The surface we are looking at belongs to aspartate 1-decarboxylase. It centres on a strand and the loop that follows it, with a short helix to one side. It is rich in glutamates, with a few exposed hydrophobic side chains and a pair of arginines at one edge. Our binder is an antibody Fv.

Here is the target: MRRWLLKSKLHRARVTGTEKDYEGSISIDAALLSEADIAVGEQVQVVNVTNGERFETYTIEGESRQMELNGAAARLAETGDVIIVISYGLYVKDEQPEPTVLLLDEENRISERE

And here is the starting design: VH: QVQLVQSGAEVKKPGASVKVSCKASGYNFRFYPIHWVRQAPGQGLEWMGYILPIIGKAKYNEKFRGKATMTSDTSASTAYMELSSLRSDDTAVYYCARTAYGSHFLAYWGQGTTVTVSS VL: DIVMTQSPSTLSASVGDRVTITCKASQDVYKDLAWYQQKPGKAPKLLISDATSLQSGVPSRFSGSGSGTEFTLTISSLQPDDFATYFCQQSDSLPYTFGQGTKLEIK

Folding the sequences together gives this model.
């Protein structure tokens, strides 16, 4: 038996831009992806704390401090919105993973771990 | 292993254009930007921009907007940079490069393509 | 654009010397700084990322330090293979910018 469990979370990221004319994705600072153990192309859930929207998309590499929503997802957020980016892993029944939780400051830099 | 192989040297006259290719292997080409960096003879390095193949987005150093056009062909795992309206001061070595996972730094470089513009 | 200023522009030293190259940024770039080595006719080679992180396969005599606006590359005991030009580069903000380079010549 396998279960989806919390693997990684980028908590309270700030949306830095939206771009409607591209394929649906989220551009995330490449260093944040690595620190959060999120692969390029990995599926993530995005929760918009500012407006209550929830959606799923995949990650692409972003520039330093970038948090940009592309495609249809761009309609679900505005620059400056506060979001949570969540990654789940598929684990066997008795696995108890320790999730990686990163709290971000207003410039999308890591302020706390866990 | 990541490998970037560029097209060969070019000699052009002022006013012509040139298209440099950068063929990638050893990774999933669509997910990583290809950056372009130039180095004029005896000079330092200048970042020109990148192309991100998965969404077809190019980002330019404003100094090269209108001079350089960056494109990609995902089916060929190849990035291209075209320089238009060549002048003698466009003479340089042009490199393609890629970041390492989790990094904003250029870990993988092509061998460089020398473009010479002379009358 | 963030201006990266290296010093010195040229450095002459003997095998076994400790050498230091400085890079100053015109504004705070946090730790988002790399050092590259370039030999004549070759592409640059990444030595150090994130100001201090030594790349795999780079000799331990190389080290980096600094954050914010001032950064240093140190070679603890210069070897003949270290004759090259060295560049710093910031990646905090686009456009990425390089220092003008430091040519290290062996006496």
């Amino acid at each position: 038996m396998r279960r989806w469990l919390l693997k990684s979370k980028l908590h309270r990221a700030r949306v830095t831009g939206t771009e409607k004319d591209y394929e649906g994705s989220i551009s995330i600072d490449a260093a944040l992806l690595s620190e959060a153990d999120i692969a390029v192309g990995e599926q993530v859930q995005v929760v918009n704390v500012t407006n209550g929207e929830r959606f799923e998309t995949y990650t692409i590499e972003g520039e330093s401090r970038q948090m940009e929503l592309n495609g249809a997802a761009a309609r679900l957020a505005e620059t400056g919105d506060v979001i949570i980016v969540i990654s789940y892993g598929l684990y066997v029944k008795d696995e108890q993973p320790e999730p990686t939780v990163l709290l971000l400051d207003e410039e999308n830099r890591i302020s706390e771990r866990e | 292993q990541v490998q970037l192989v560029q097209s060969g040297a070019e000699v052009k006259k002022p006013g012509a254009s040139v298209k440099v290719s950068c063929k990638a292997s050893g990774y999933n080409f669509r997910f990583y930007p290809i950056h372009w960096v130039r180095q004029a003879p005896g000079q330092g390095l200048e970042w020109m921009g990148y192309i991100l193949p998965i969404i077809g987005k190019a980002k330019y150093n404003e100094k090269f907007r209108g001079k350089a056009t960056m494109t990609s062909d995902t089916s060929a795992s190849t990035a291209y940079m075209e320089l238009s309206s060549l002048r003698s001061d466009d003479t340089a070595v042009y490199y393609c490069a890629r970041t390492a996972y989790g990094s904003h730094f250029l870990a993988y470089w092509g061998q460089g393509t020398t473009v010479t513009v002379s009358s | 654009d963030i201006v990266m200023t290296q010093s010195p522009s040229t450095l002459s030293a003997s095998v076994g010397d400790r050498v230091t190259i400085t890079c100053k940024a015109s504004q705070d770039v946090y730790k988002d700084l790399a050092w590259y080595q370039q030999k004549p006719g070759k592409a640059p080679k990444l030595l150090i990322s994130d100001a201090t992180s030594l790349q795999s396969g780079v000799p331990s005599r190389f080290s980096g330090s600094g954050s914010g606006t001032e950064f240093t590359l140190t070679i603890s005991s210069l070897q003949p293979d270290d004759f090259a030009t060295y560049f710093c580069q910031q990646s905090d903000s686009l456009p990425y910018t390089f220092g003008q380079g430091t040519k290290l010549e062996i006496k």

All the structures and binding outcomes you will hear about are computational estimates, and none has been measured. Binder residues carry the label VH or VL, and unlabelled residues are the target's. Numbering runs sequentially along each chain.

## Design 1

We begin with P to L at VH 33, T to Y at VH 99 and S to D at VL 93. The design is predicted to bind better.

Proline has no backbone NH and only grazes E61; leucine makes a backbone hydrogen bond to E61 and rests against it and G62. VH Y99 trades threonine's hydrogen bond for packing on A30 and E61, and VL D93 gains a salt bridge with R65. Any of these may outweigh the contacts VH Y101 loses. All three mutations go into the running best.

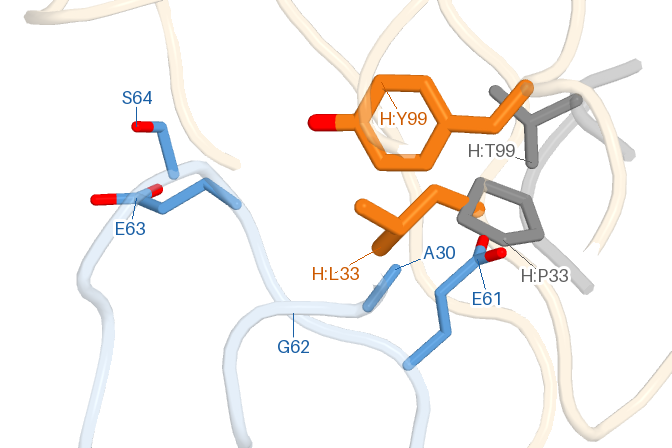
VH T99Y and P33L beside A30 and E61 to S64, with old side chains gray, new ones orange and target residues blue. The close-ups each come from a single predicted structure, whose polar contacts are dashed; a bond that most other predictions lack is treated as absent in the text.

## Design 2

Next come Y to F at VH 32, Y to Q at VL 30 and L to N at VL 94. Predicted binding is about the same.

Phenylalanine still covers V40 and E61, suggesting the hydroxyl is dispensable. Glutamine stays against R109, and asparagine replaces packing on E63 with a hydrogen bond. We keep the running best.

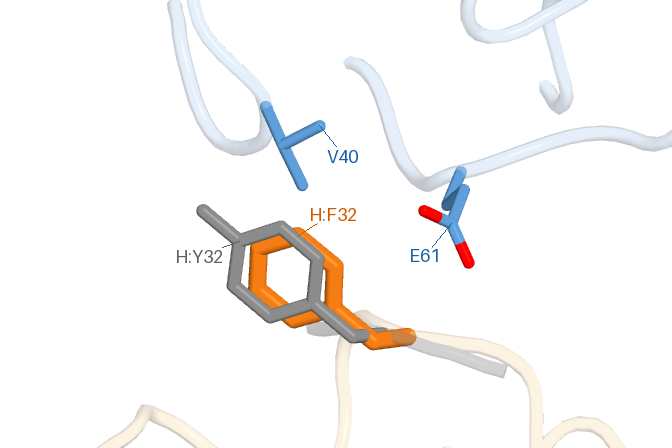
VH Y32F beside V40 and E61.

## Design 3

Now take Y to Q at VH 32, L to F at VH 52 and D to L at VL 92. This ranks far lower.

VL D92 forms salt bridges with both R65 and R109, and uncharged leucine loses both, plausibly a major cost. But VH Q32 also lets go of V40, and VH F52 puts more bulk against I60, so the blame may be shared.

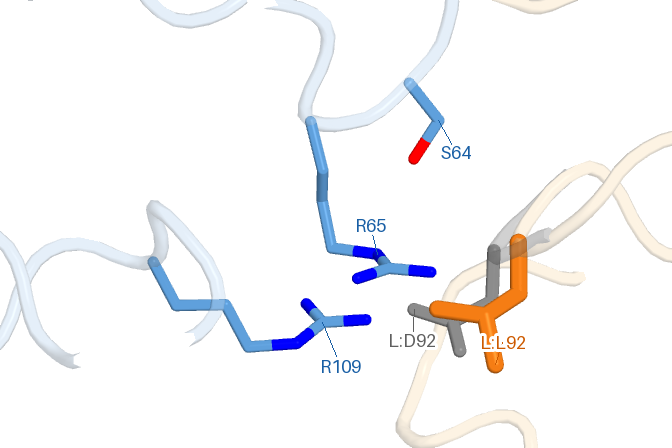
VL D92L beside S64, R65 and R109.

## Design 4

Here we have Y to N at VH 32, Y to R at VL 30 and Y to N at VL 96. Predicted binding is weaker.

The arginine pairs with E107 but sits near the like charge of R109. The short asparagines give up tyrosine contacts, V40 for VH 32 and S64 for VL 96. The new salt bridges, including VH R98 to E61, apparently do not compensate.

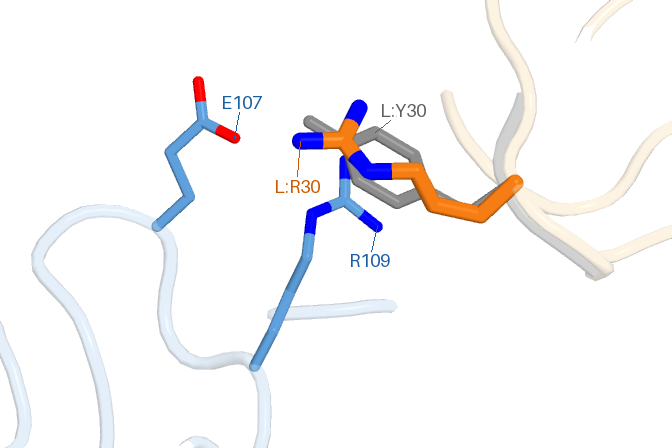
VL Y30R beside E107 and R109.

## Design 5

The mutations are L to Q at VH 52, H to N at VH 104 and S to A at VL 91. This design ranks higher.

Glutamine keeps leucine's packing on I60, and its amide adds a hydrogen bond to the E61 backbone. VH N104 retains histidine's contacts with D29 and S64, while VL 91 still bonds to S64 through its backbone. The added bond is a tempting explanation, though it is not tested alone. We carry all three into the new running best.

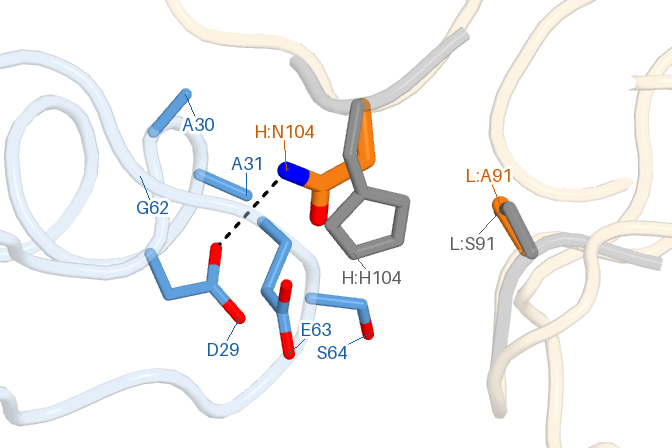
VH H104N and VL S91A near D29, A30, E63 and S64.

## Design 6

In VH, we have L to N at position 33, I to N at 54 and G to I at 56. By the model, binding is less likely.

VH N33 and N54 gain hydrogen bonds to E63 and Y58, respectively, but shed much of the old packing. VH 56 still only brushes Y22. Meanwhile E63 loses its bonds to VH Y50 and K59, so the new polar contacts seem a poor exchange.

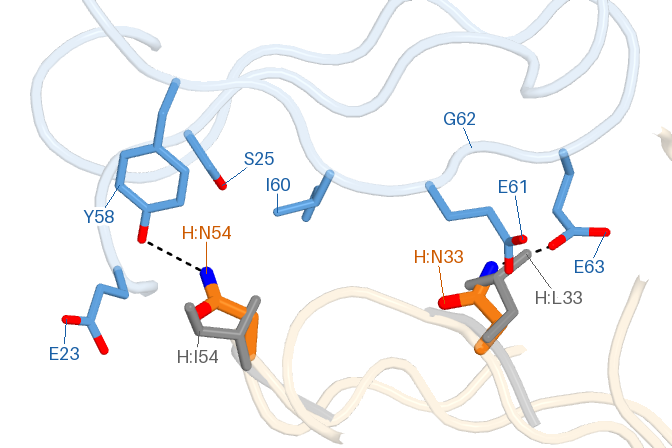
VH I54N and L33N near Y58, I60, E61 and E63.

## Design 7

Consider L to F at VH 106, V to I at VL 29 and A back to S at VL 91. The ranking hardly moves.

The first two positions make no lasting contact with the target, and VL 91 reaches S64 through its backbone with either small residue. The running best stands.

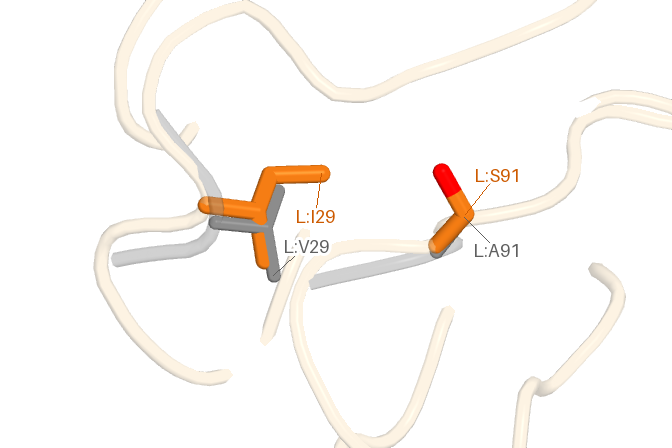
VL A91S and V29I, with no target residue near enough to draw.

## Design 8

This one combines Y to F at VH 99, N to H at VH 104 and D to S at VL 93. It is predicted to bind about equally well.

Phenylalanine leaves A30 but stays on E61, histidine keeps the bond to D29, and serine holds R65 by a hydrogen bond. The salt bridge from VL 93 therefore looks optional. None of these is carried forward.

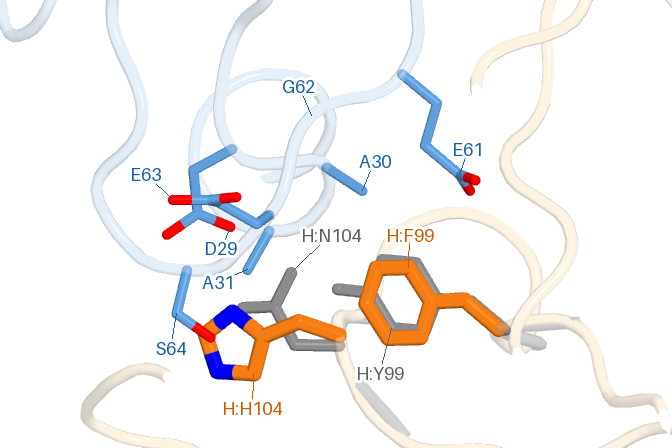
VH N104H and Y99F near D29, A30, E61 and S64.

## Design 9

We turn to Q to F at VH 52, K to Y at VH 57 and Y to W at VL 30. Predicted binding is much weaker.

VH K57 pairs with both E19 and E68; tyrosine preserves its packing but has no charge. Phenylalanine cannot make glutamine's bond to the E61 backbone, and VH I54 and I55 lose some packing too. Tryptophan simply stays on R109. Rings seem unable to replace those polar partners.

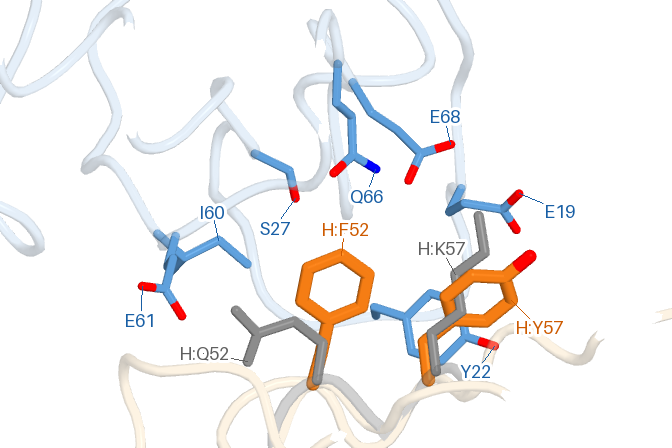
VH K57Y and Q52F near E19, Y22, I60, E61 and E68.

## Design 10

All in VH, we have F to L at position 31, L to P at 33 and N to H at 104. The result ranks far below the running best.

VH L31 no longer reaches Y58, and proline removes the backbone bond to E61 and the packing on G62. Nearby, VH Y50, Q52 and K59 lose their polar contacts. Since the histidine is tolerated in design 8, suspicion falls on the other two, especially proline.

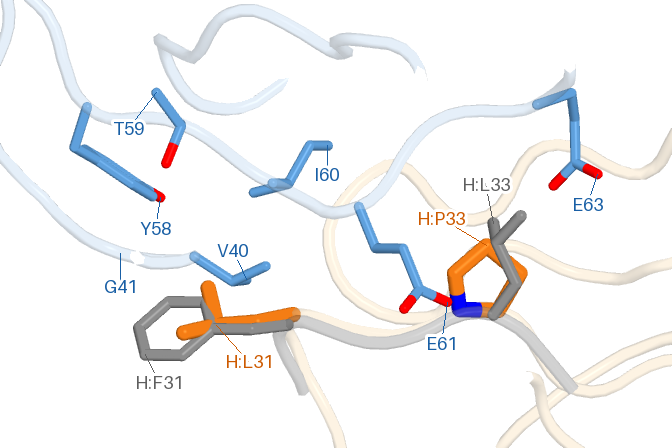
VH F31L and L33P near V40, Y58, E61 and E63.

## Design 11

Again in VH, take F to D at position 31, K to L at 57 and G to I at 102. This is predicted to bind worse.

Leucine retains packing on E19 and Y22 but forfeits lysine's salt bridges. Aspartate exchanges V40 and Y58 for I60 and brings negative charge to an acidic surface. Both could hurt. Isoleucine only skims S34.

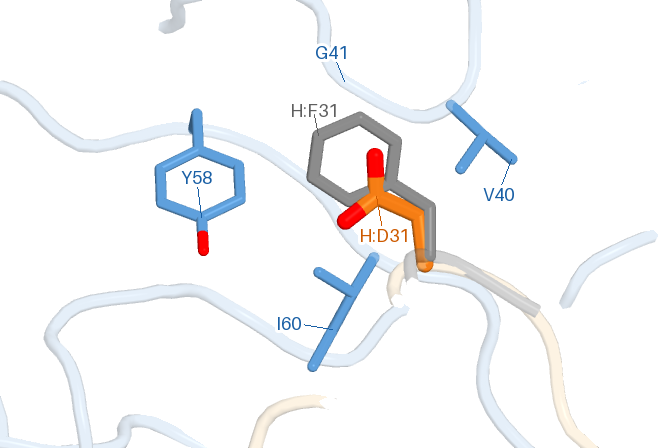
VH F31D near V40, G41, Y58 and I60.

## Design 12

Now we have L to I at VH 33, N to S at VH 104 and Y to R at VL 96. The design ranks lower.

Isoleucine keeps leucine's contacts, but the shorter serine loses D29. VL R96 gains a salt bridge with E63 while VH Y50 and K59 lose their bonds to it, perhaps through competition for one carboxylate.

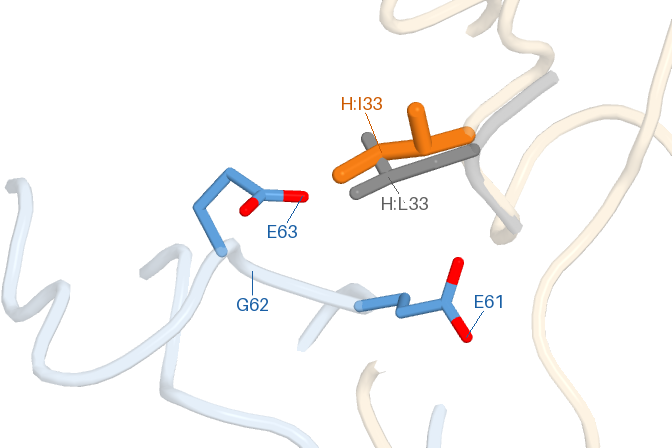
VH L33I beside E61, G62 and E63.

## Design 13

Here the mutations are Y to W at VH 32, K to W at VH 57 and D to S at VL 92. The model finds this much less likely to bind.

VH W32 packs as tyrosine does. The other two remove salt bridges, to E19 and E68 and to R65 and R109. Serine's hydrogen bond to R109 and a new bridge from VL D32 appear insufficient to make up for that.

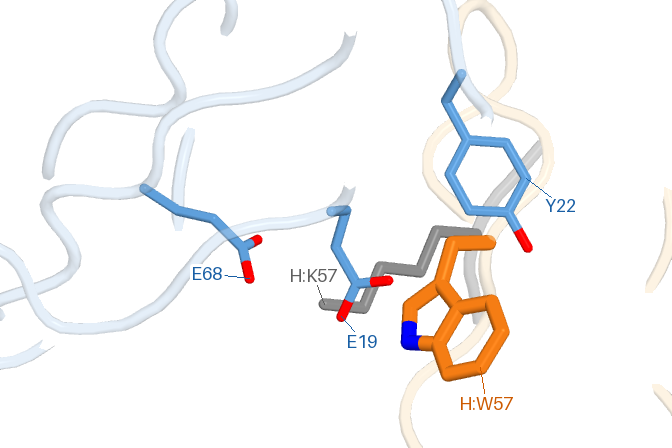
VH K57W beside E19, Y22 and E68.

## Design 14

Next are L to H at VH 33, G to H at VH 102 and A to Y at VL 91. Predicted binding is far weaker.

The mutated residues' own contacts do not readily explain it: VH H33 swaps packing on E61 and G62 for extra hydrogen bonds, VH H102 settles on S34, and VL Y91 keeps its backbone bond. However, VH F31 and Q52 both lose their bonds to the E61 backbone, so added bulk may disturb the fit.

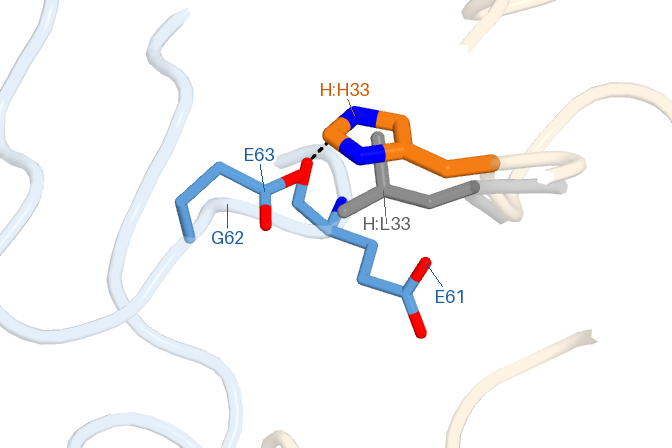
VH L33H beside E61, G62 and E63.

## Design 15

In VH, consider F to I at position 31, Y to F at 32 and S to E at 103. This ranks about level with the running best, which stays.

Isoleucine keeps V40 and the backbone bond to E61, touching I60 in place of Y58. Phenylalanine again matches tyrosine's packing, and VH 103 remains at the fringe.

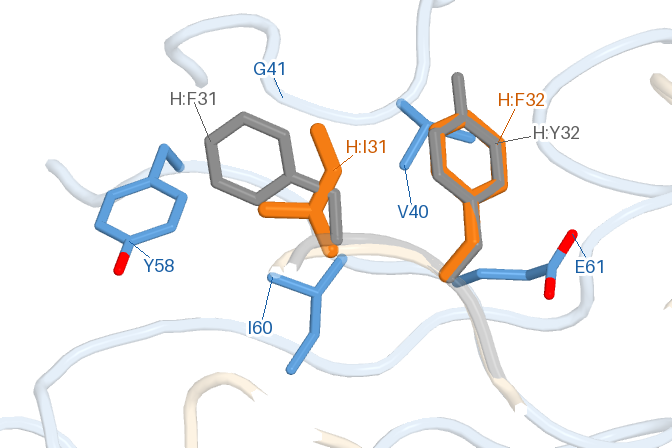
VH F31I and Y32F near V40, Y58, I60 and E61.

## Design 16

The VH mutations here are L to G at position 33, Q to Y at 52 and I to Q at 55. The design is predicted to bind worse.

Glycine keeps the backbone bond but has no side chain to pack. Tyrosine bonds to E61 and E63, and glutamine to S27, yet VH Y50 loses its bond to E63 and VH K57 leaves E19. The new bonds seem not to repay the losses.

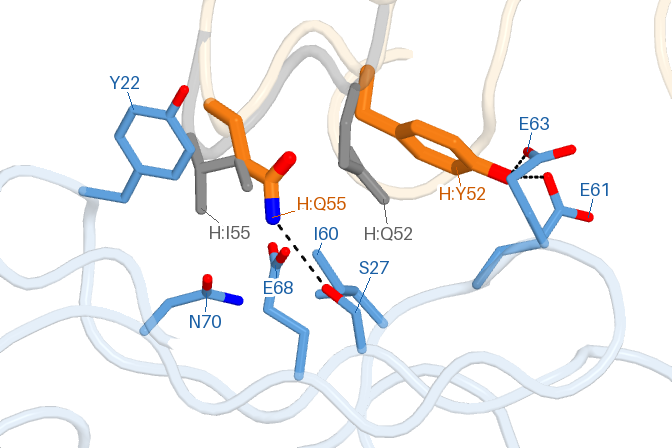
VH I55Q and Q52Y near Y22, S27, I60, E61 and E63.

## What the predictions favor

The best overall is design 5, which includes the mutations of design 1 and ranks far higher than the start: VH: QVQLVQSGAEVKKPGASVKVSCKASGYNFRFYLIHWVRQAPGQGLEWMGYIQPIIGKAKYNEKFRGKATMTSDTSASTAYMELSSLRSDDTAVYYCARYAYGSNFLAYWGQGTTVTVSS VL: DIVMTQSPSTLSASVGDRVTITCKASQDVYKDLAWYQQKPGKAPKLLISDATSLQSGVPSRFSGSGSGTEFTLTISSLQPDDFATYFCQQADDLPYTFGQGTKLEIK

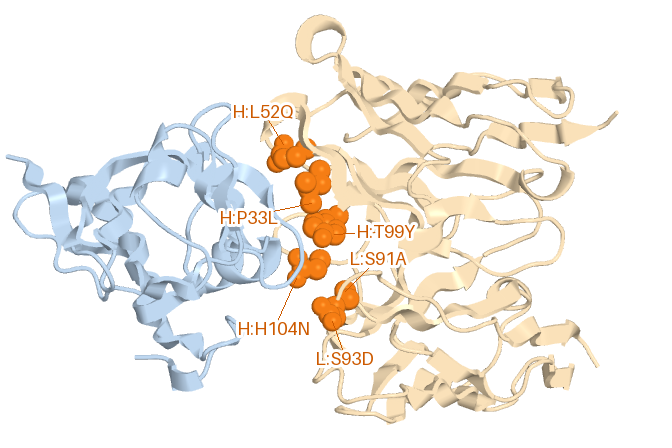
The whole final complex, with the target pale blue, the binder pale orange and side chains that differ from the start as orange spheres.

The predictions favor a close fit along the strand at E61, with backbone bonds from VH 31 and 33, leucine at VH 33 and glutamine at VH 52. Around it, hydrophobic side chains at VH 31, 32, 54 and 55 cover V40, Y58, I60 and Y22. A ring at VH 99 rests on E61, and asparagine or histidine at VH 104 bonds to D29.

They also favor matched charges: lysine at VH 57 for E19 and E68, aspartate at VL 92 for R65 and R109, and VH K59, alongside VH Y50, for E63.

Because the mutations come in groups, these preferences are inferences. On that evidence, avoid neutralizing VH 57 or VL 92, placing proline at VH 33 or a ring at VH 52, and adding polar groups that displace the existing partners of E63.